# Mutating a minibinder against an archaeal DUF6998 protein

The starting design is a helical minibinder of 70 residues that lays its second helix along a DUF6998 domain-containing protein from an Altiarchaeales archaeon.

Target: MESKQSIQKTFNEAQKQIKKLWKIQNKLSKLTTEKGDPYNRSLRILPDFVEAYACDRFNLKLSKNRNEPGYDCIDDDNKKYQIKYTVLKSKNGKERFSSYINNLKLDKFDYLIIVILNEKYEIKEVYKIPSNDLRNKKLYKFLSKDETTFKIGQAIEELRSSEYKVKR

Starting design: MTADEREARRLRRQVEEREREYEAALAAGGDEGAVERLLEEMDRLLVALIRVTIHRFRALYRALRERARQ

A model of the two together, with the target as the first chain:
Amino acid sequence: MESKQSIQKTFNEAQKQIKKLWKIQNKLSKLTTEKGDPYNRSLRILPDFVEAYACDRFNLKLSKNRNEPGYDCIDDDNKKYQIKYTVLKSKNGKERFSSYINNLKLDKFDYLIIVILNEKYEIKEVYKIPSNDLRNKKLYKFLSKDETTFKIGQAIEELRSSEYKVKR
Amino acid sequence: MTADEREARRLRRQVEEREREYEAALAAGGDEGAVERLLEEMDRLLVALIRVTIHRFRALYRALRERARQ
């Protein structure tokens, strides 16, 4: 019944719709001078989109129990995954993106998936990091003292040459 | 055709209708109130459409995983 092509088509539809939404939000922001407009509510769908991508890419299923915070998905071996994203912006030909991945609870997951999107919401880079490697390996220097924040902006060059980069 | 596919088609048509009305409002002088209301409606419709599309993706993915396990 369902094919891999049908899944990819539906995923591509979501990407196109998100790009159109971003354009609408830009037009709305040009019409208003107020800060804190609820236009940013629409960005709440980016976690859902990225989560759907990770489910396909890593063969995960969504956790049915939303009472247990700290992870989003599990694999067939019951390993727990937290999914985070950031947007890579370009200014004057140079890469710019958020310096931080926030709200981590390292005791609650086995793997962190970081998805890097460009400004058009295309997926550019993906990283899979064991939670223990955030604490114990060369990545520890990029964790905040309370271990809730990962300094992706400082870590990115090391990640790009690391075993954590998910190949295409 | 599934219920999600019907809902996605309905929302897509509504977005397209609002886009045409938006273009017409711009051509007619671009009354800022009318333009803003149309953009807000398109924002709301696109959010709903994206949610349905993600729900369809998840359903298709689950069905594929179920077959692969058998």
């Amino acid at each position: 019944m369902e094919s891999k092509q049908s899944i990819q088509k539906t995923f591509n539809e979501a990407q196109k719709q998100i790009k159109k939404l971003w354009k609408i939000q830009n037009k709305l922001s040009k019409l208003t001078t107020e800060k804190g407009d609820p236009y940013n509510r629409s960005l709440r769908i980016l976690p859902d989109f990225v989560e759907a991508y990770a489910c396909d890419r890593f063969n995960l299923k969504l956790s049915k129990n939303r009472n247990e915070p700290g992870y989003d998905c599990i694999d067939d071996d019951n390993k727990k995954y937290q999914i985070k994203y950031t947007v890579l912006k370009s200014k004057n030909g140079k890469e710019r993106f958020s310096s931080y991945i926030n709200n981590l609870k390292l005791d609650k997951f086995d793997y962190l998936i970081i998805v890097i999107l460009n400004e058009k919401y295309e997926i550019k880079e993906v990283y899979k990091i064991p939670s223990n490697d955030l604490r114990n390996k060369k990545l520890y220097k990029f964790l905040s003292k309370d271990e809730t924040t990962f300094k992706i902006g400082q870590a990115i060059e090391e990640l790009r040459s690391s075993e954590y980069k998910v190949k295409r | 055709m599934t219920a999600d596919e019907r809902e996605a088609r309905r929302l897509r048509r509504q977005v397209e209708e609002r886009e045409r009305e938006y273009e017409a409002a711009l051509a007619a002088g671009g009354d800022e109130g009318a333009v803003e209301r149309l953009l807000e409606e398109m924002d709301r419709l696109l959010v709903a459409l994206i949610r349905v599309t993600i729900h369809r993706f998840r359903a298709l993915y689950r069905a594929l995983r179920e077959r692969a396990r058998q």

Binder Leu39, Leu46, Ile50, Ile54 and Phe57 meet a largely nonpolar strip running from target Leu28 to Ile7, with salt bridges alongside. All structures and effects described here are computed predictions, not measurements. Each trial mutates the best design so far, called the parent, and only improvements are carried forward.

## Trial 1: L39F/I50A

Binder Leu39 touches target Ile24, Lys27 and Leu28, while Ile50 nestles among target Gln17, Ile18, Leu21 and Ile45. The predicted verdict is strongly detrimental. The binder shifts, putting Phe39 against target Leu31 and Ala50 against target Ile24. Added bulk at 39, a cavity at 50, or both may unseat the helix.

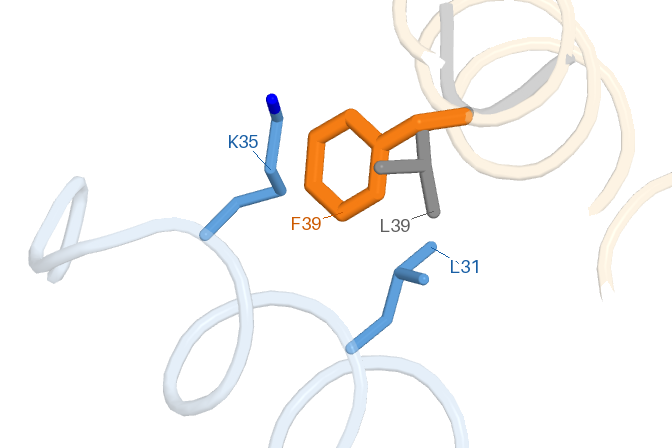
L39F near target Leu31 and Lys35, with the parent overlaid on the new pose, the old side chain gray, the new orange and target residues blue. These views use one predicted model apiece and draw its polar contacts as dashes; the description keeps to bonds found in a majority of the models.

## Trial 2: L46R

Binder Leu46 rests on target Lys20 and Leu21. We'd expect L46R to bind far more weakly than the parent. The variant cannot be placed reliably, perhaps because arginine brings positive charge into a nonpolar contact beside a lysine.

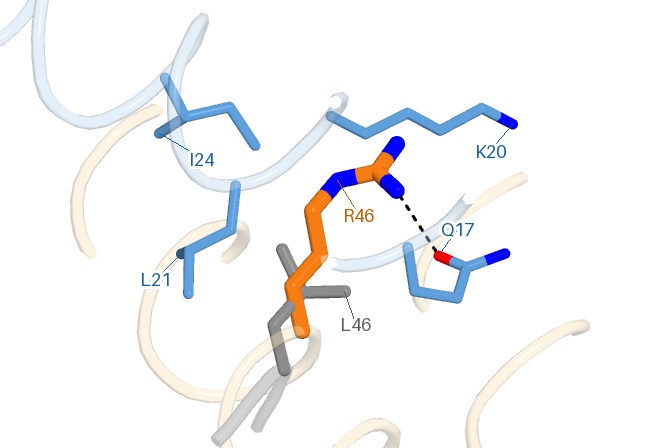
L46R with target Gln17, Lys20, Leu21 and Ile24.

## Trial 3: R51V/I54F

Binder Arg51 grazes target Ile45, and Ile54 meets target Asp48 and Phe49. Built from the parent, this variant is predicted to be the weaker binder. Phe54 additionally reaches target Ala52, but binder Arg58 loses its salt bridge to target Glu51. The ring may crowd the interface, though R51V could also contribute.

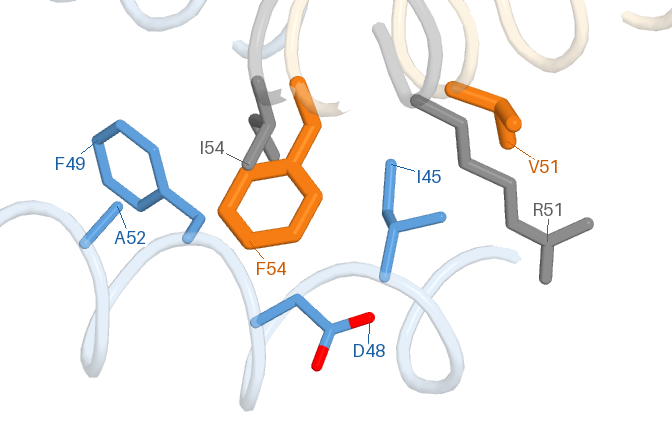
R51V/I54F with target Ile45, Asp48, Phe49 and Ala52.

## Trial 4: R56T/Y61F

Binder Arg56 touches target Thr10 and pairs with Glu13; binder Tyr61 hydrogen-bonds to target Asn59 and the Cys55 backbone. R56T/Y61F is a large predicted loss for binding. No dependable bound arrangement emerges. Losing the tyrosine hydroxyl, the salt bridge or both could be responsible.

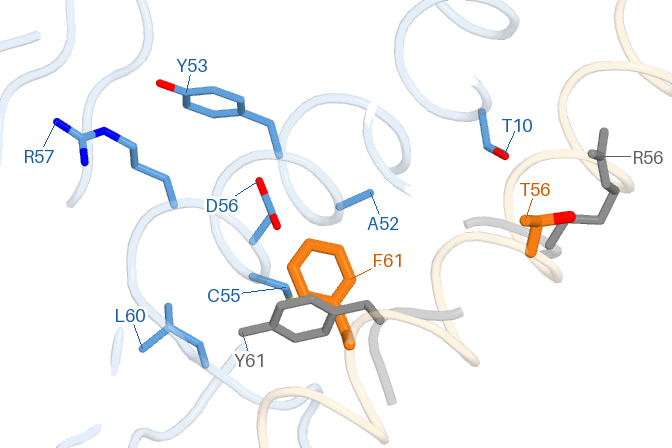
R56T/Y61F overlaid on the parent's pose, near target Thr10, Cys55 and Asp56.

## Trial 5: Y61K

Besides making hydrogen bonds, binder Tyr61 lies against target Cys55 and Asp56. The prediction flags Y61K as a possible affinity gain, and the variant becomes the parent. The lysine hydrogen-bonds to target Asn59 and the Asp56 backbone, and forms a salt bridge with Asp56. A flexible, positive donor seems to suit this polar patch.

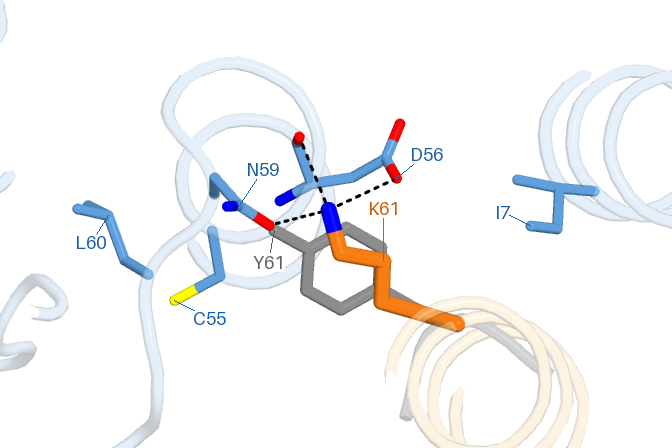
Y61K with target Cys55, Asp56 and Asn59.

## Trial 6: L64F

Binder Leu64 touches target Lys4 and Ile7. The computed effect of L64F on binding is neutral, so leucine stays. The ring also reaches target Ser3, but extra contact so near the chain's end may be worth little.

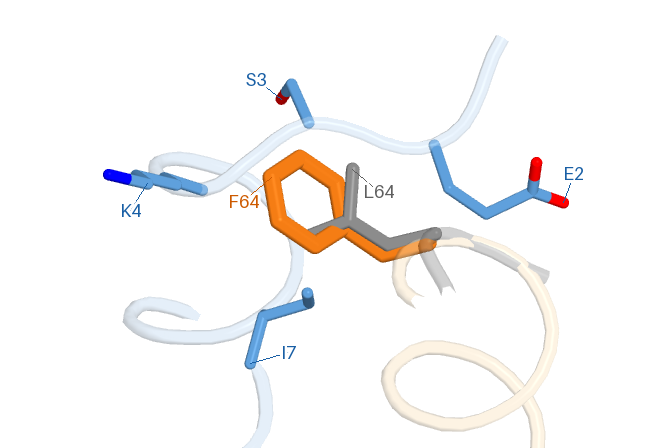
L64F with target Glu2, Ser3, Lys4 and Ile7.

## Trial 7: R58H/L60Q

Binder Arg58 pairs with target Glu51 and touches Leu62, but sits near the target's positive Arg66. Binder Leu60 contacts target Ser6 and Ile7. The modelled verdict is beneficial, and both mutations are kept. His58 fits against target Ala52, Cys55 and Leu62, while Gln60 hydrogen-bonds to target Glu2 and Thr10. Reduced repulsion, new hydrogen bonds or both may help, even though binder Lys61 loses its salt bridge.

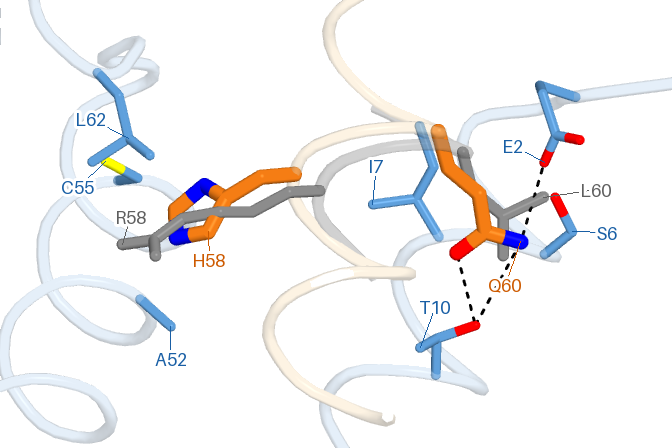
R58H/L60Q with target Glu2, Thr10, Ala52, Cys55 and Leu62.

## Trial 8: L39M/E40Q

Binder Leu39 and Glu40 both touch target Leu28, with Leu39 also on target Ile24 and Lys27. We'd expect binding on par with the parent's. Met39 trades target Ile24 for Leu31, and Gln40 stays on target Leu28, apparently an even exchange.

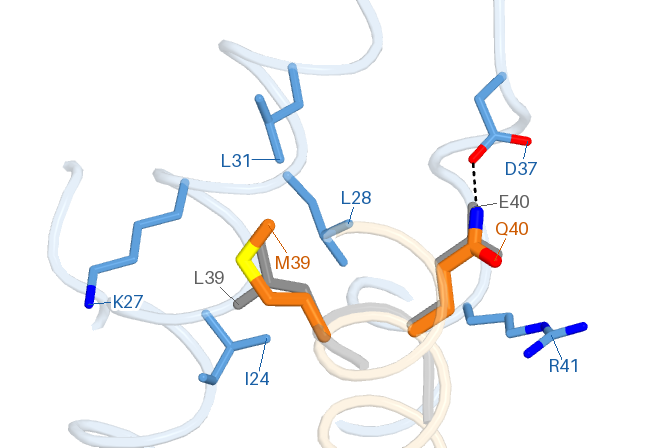
L39M/E40Q with target Ile24, Lys27, Leu28 and Leu31.

## Trial 9: E40R/L64F

Binder Glu40 lies against target Leu28, and Leu64 against target Ile7. This variant is predicted to be the stronger binder and replaces the parent. Arg40 remains on target Leu28, Phe64 spreads across target Glu2, Ser3, Lys4 and Ile7, and binder Asp43 gains a hydrogen bond to target Tyr39. Since L64F alone is neutral in an earlier parent, Arg40 or the combination may matter, but neither mutation is isolated here.

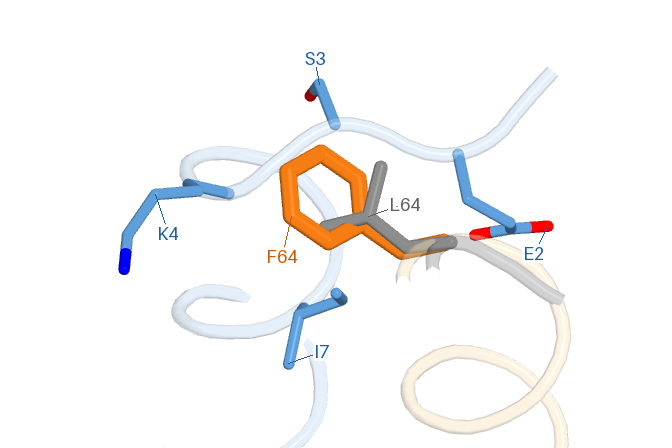
L64F beside target Glu2, Ser3, Lys4 and Ile7.

## Trial 10: F57T/F64M

Binder Phe57 sits among target Ile7, Phe11, Ala52, Cys55 and Asp56, while Phe64 covers the target's N-terminus. F57T/F64M is a predicted loss for binding. Thr57 reaches only target Thr10 and Phe11, whereas Met64 keeps most of its predecessor's contacts. An underfilled pocket at 57 is the likelier cause.

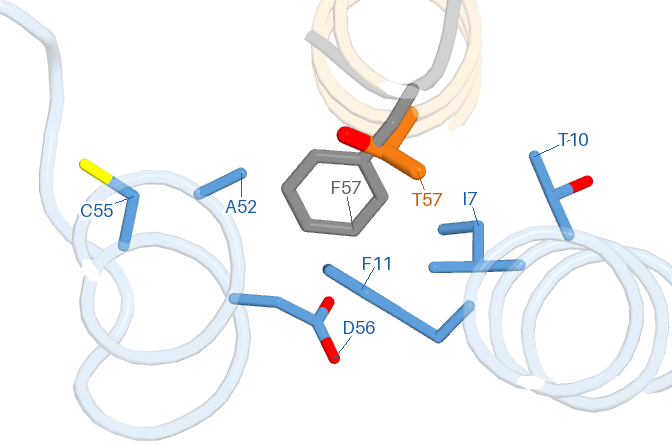
F57T with target Ile7, Thr10, Phe11, Ala52, Cys55 and Asp56.

## Trial 11: V15A/F64R

Binder Val15 only brushes target Lys20; Phe64 contacts target Glu2, Ser3, Lys4 and Ile7. The prediction flags this pair as possibly making no difference to affinity. Ala15 has no lasting contact, and Arg64 retains target Lys4 and Ile7, suggesting that the ring is dispensable.

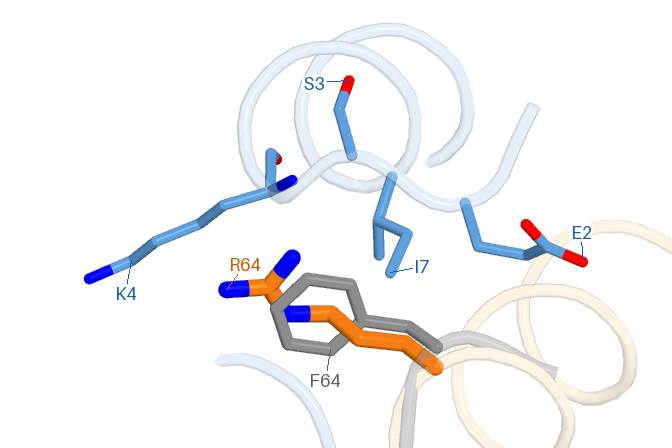
F64R with target Glu2, Ser3, Lys4 and Ile7.

## Trial 12: K61Y

Binder Lys61 hydrogen-bonds to target Asn59 and the Cys55 backbone. The computed effect of restoring tyrosine is negative for binding. Tyr61 leans on target Ile7 and Asn59 without those bonds, supporting the idea that this site rewards a well-placed donor.

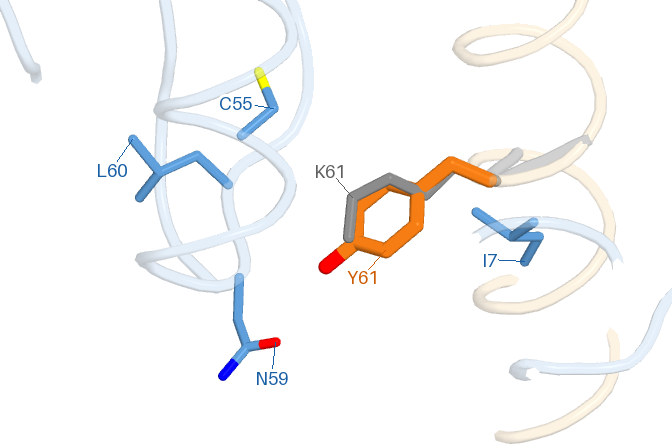
K61Y with target Ile7, Cys55 and Asn59.

## Trial 13: L46V/F57A

Binder Leu46 touches target Lys20, Leu21 and Ile24, and Phe57 fills the pocket between target Ile7 and Ala52. The predicted verdict is detrimental. Val46 keeps the same partners, but Ala57 meets only target Thr10 and Phe11. The resemblance to Thr57 points to the missing ring, although neither trial changes it alone.

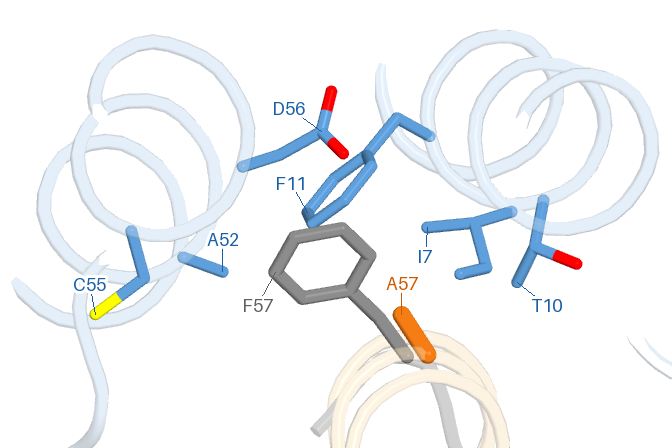
F57A with target Ile7, Thr10, Phe11 and Ala52.

## Trial 14: R69K

Binder Arg69 lies near the target's Lys61, another positive residue. For R69K, we'd expect binding much like the parent's. Lysine preserves the charge, and presumably any repulsion.

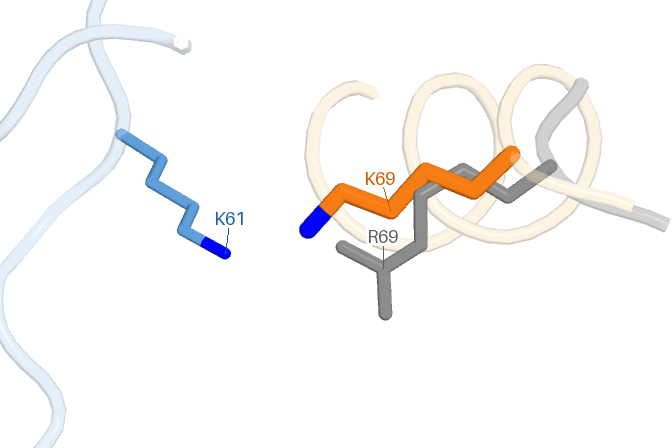
R69K with target Lys61.

## Trial 15: R56M

Binder Arg56 touches target Thr10 and forms a salt bridge with Glu13. The variant is modelled as neither a stronger nor a weaker binder than its parent. Met56 keeps only the threonine contact, so the bridge appears to add little, as is common for exposed charge pairs.

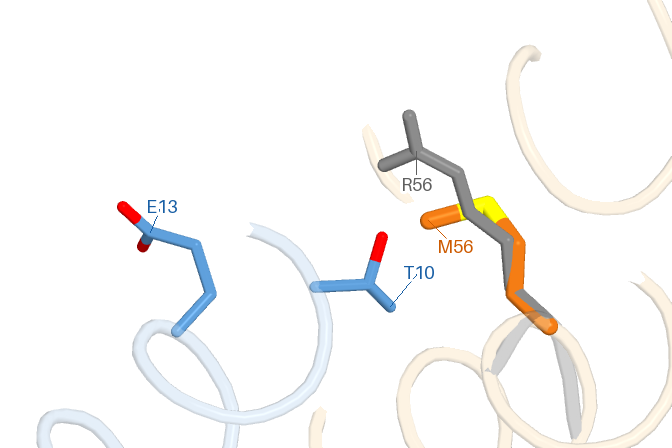
R56M with target Thr10 and Glu13.

## Trial 16: R56Q/F64L

Binder Arg56 pairs with target Glu13, and Phe64 lies over the target's N-terminus. R56Q/F64L is predicted to be binding-neutral. Gln56 loses the bridge but still meets target Thr10. Leu64 reaches the same residues as the ring, which may be enough.

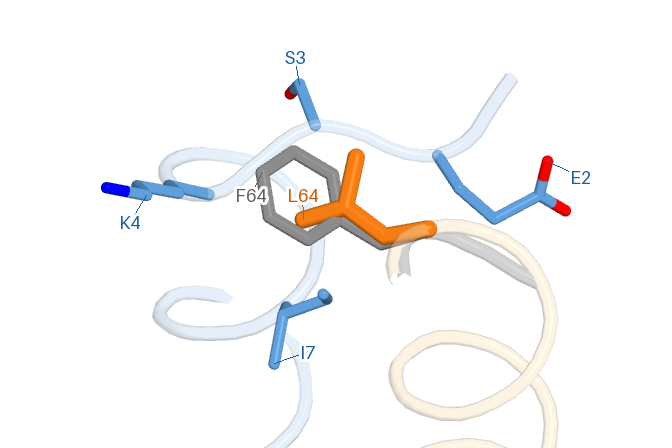
F64L with target Glu2, Ser3, Lys4 and Ile7.

## Trial 17: R56T/F64R

Binder Arg56 again starts beside target Thr10 and Glu13, and Phe64 on the target's N-terminus. The prediction suggests little change in affinity. Thr56 keeps target Thr10, and Arg64 keeps target Lys4 and Ile7. Tolerance of Thr56 casts suspicion on Y61F in trial 4, though the parents differ.

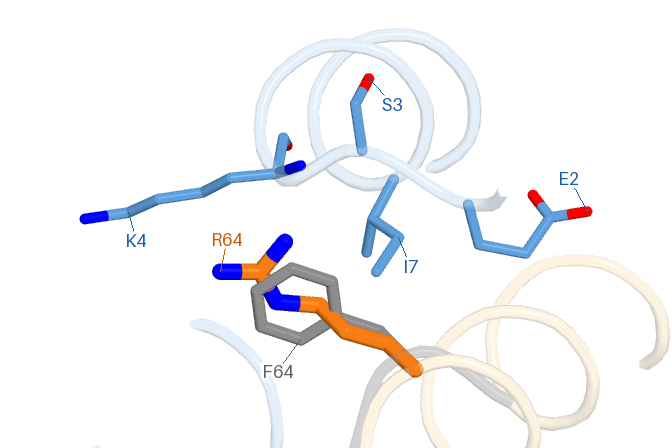
F64R beside target Glu2, Ser3, Lys4 and Ile7.

## Trial 18: E19F/A63M

Binder Glu19, on the first helix, forms a salt bridge with target Lys20, while Ala63 skims target Glu2. The computed effect on binding is neutral. Phe19 finds no consistent partner and Met63 remains at the fringe, so both positions seem peripheral.

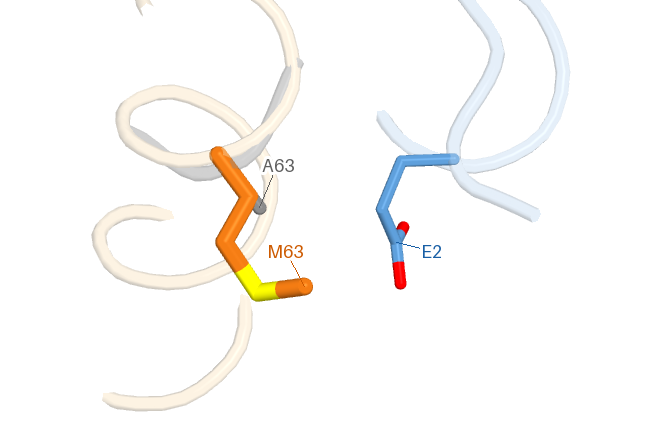
A63M with target Glu2.

## Trial 19: H58R

Binder His58 rests against target Ala52, Cys55 and Leu62. The predicted verdict on this reversion is detrimental. Arg58 and binder Phe57 both lose target Cys55, and binder Ile54 loses target Ala52, although binder Lys61 regains its salt bridge. Histidine itself therefore seems to help, probably by letting its neighbours sit closer.

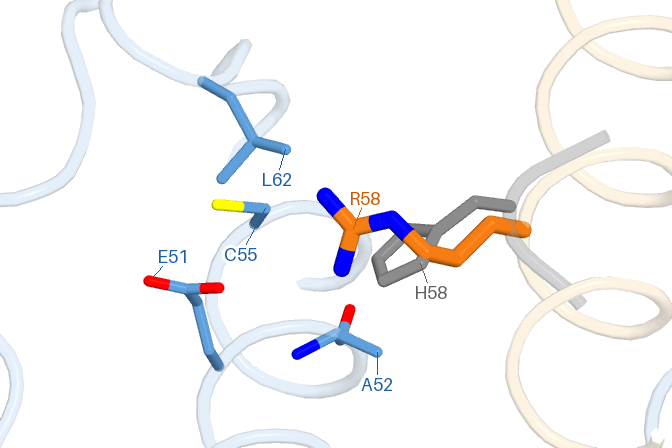
H58R with target Glu51, Ala52, Cys55 and Leu62.

## The final design: E40R/R58H/L60Q/Y61K/L64F

The best design comes from trial 9 and is predicted to bind far better than the start, with a confidently modelled interface.

Final design: MTADEREARRLRRQVEEREREYEAALAAGGDEGAVERLLREMDRLLVALIRVTIHRFHAQKRAFRERARQ

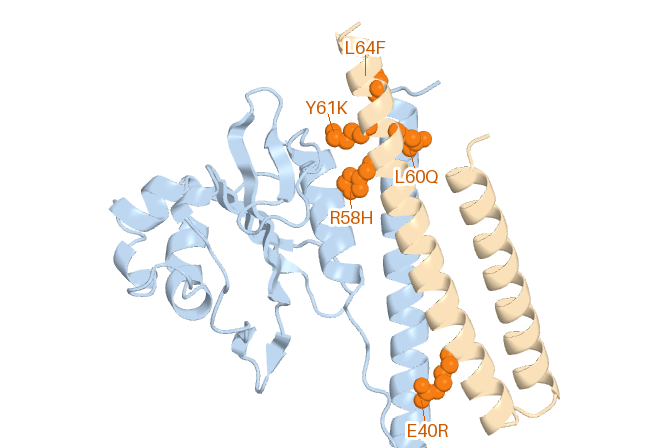
The final complex, with the target pale blue, the binder pale orange and the E40R/R58H/L60Q/Y61K/L64F side chains as orange spheres.

## What this target wants from a binder

The predictions favor a helix with a nonpolar central face: leucine at binder position 46, isoleucines at 50 and 54, and a large ring at 57 between target Ile7, Phe11 and Ala52. The evidence for 50, 54 and 57 comes only from paired mutations.

Beside this core, they favor compact histidine over arginine at 58, and lysine over tyrosine at 61 as a donor to target Asn59 and the nearby backbone. Binder Gln60 and Arg40 belong to improving pairs, but their separate contributions are unknown. Positions 19, 56, 63, 64 and 69 appear tolerant of replacement in the final design.

The predictions argue against positive charge at 46 and, less directly, against small side chains at 50 or 57, extra bulk at 54, and a side chain at 61 that cannot form hydrogen bonds.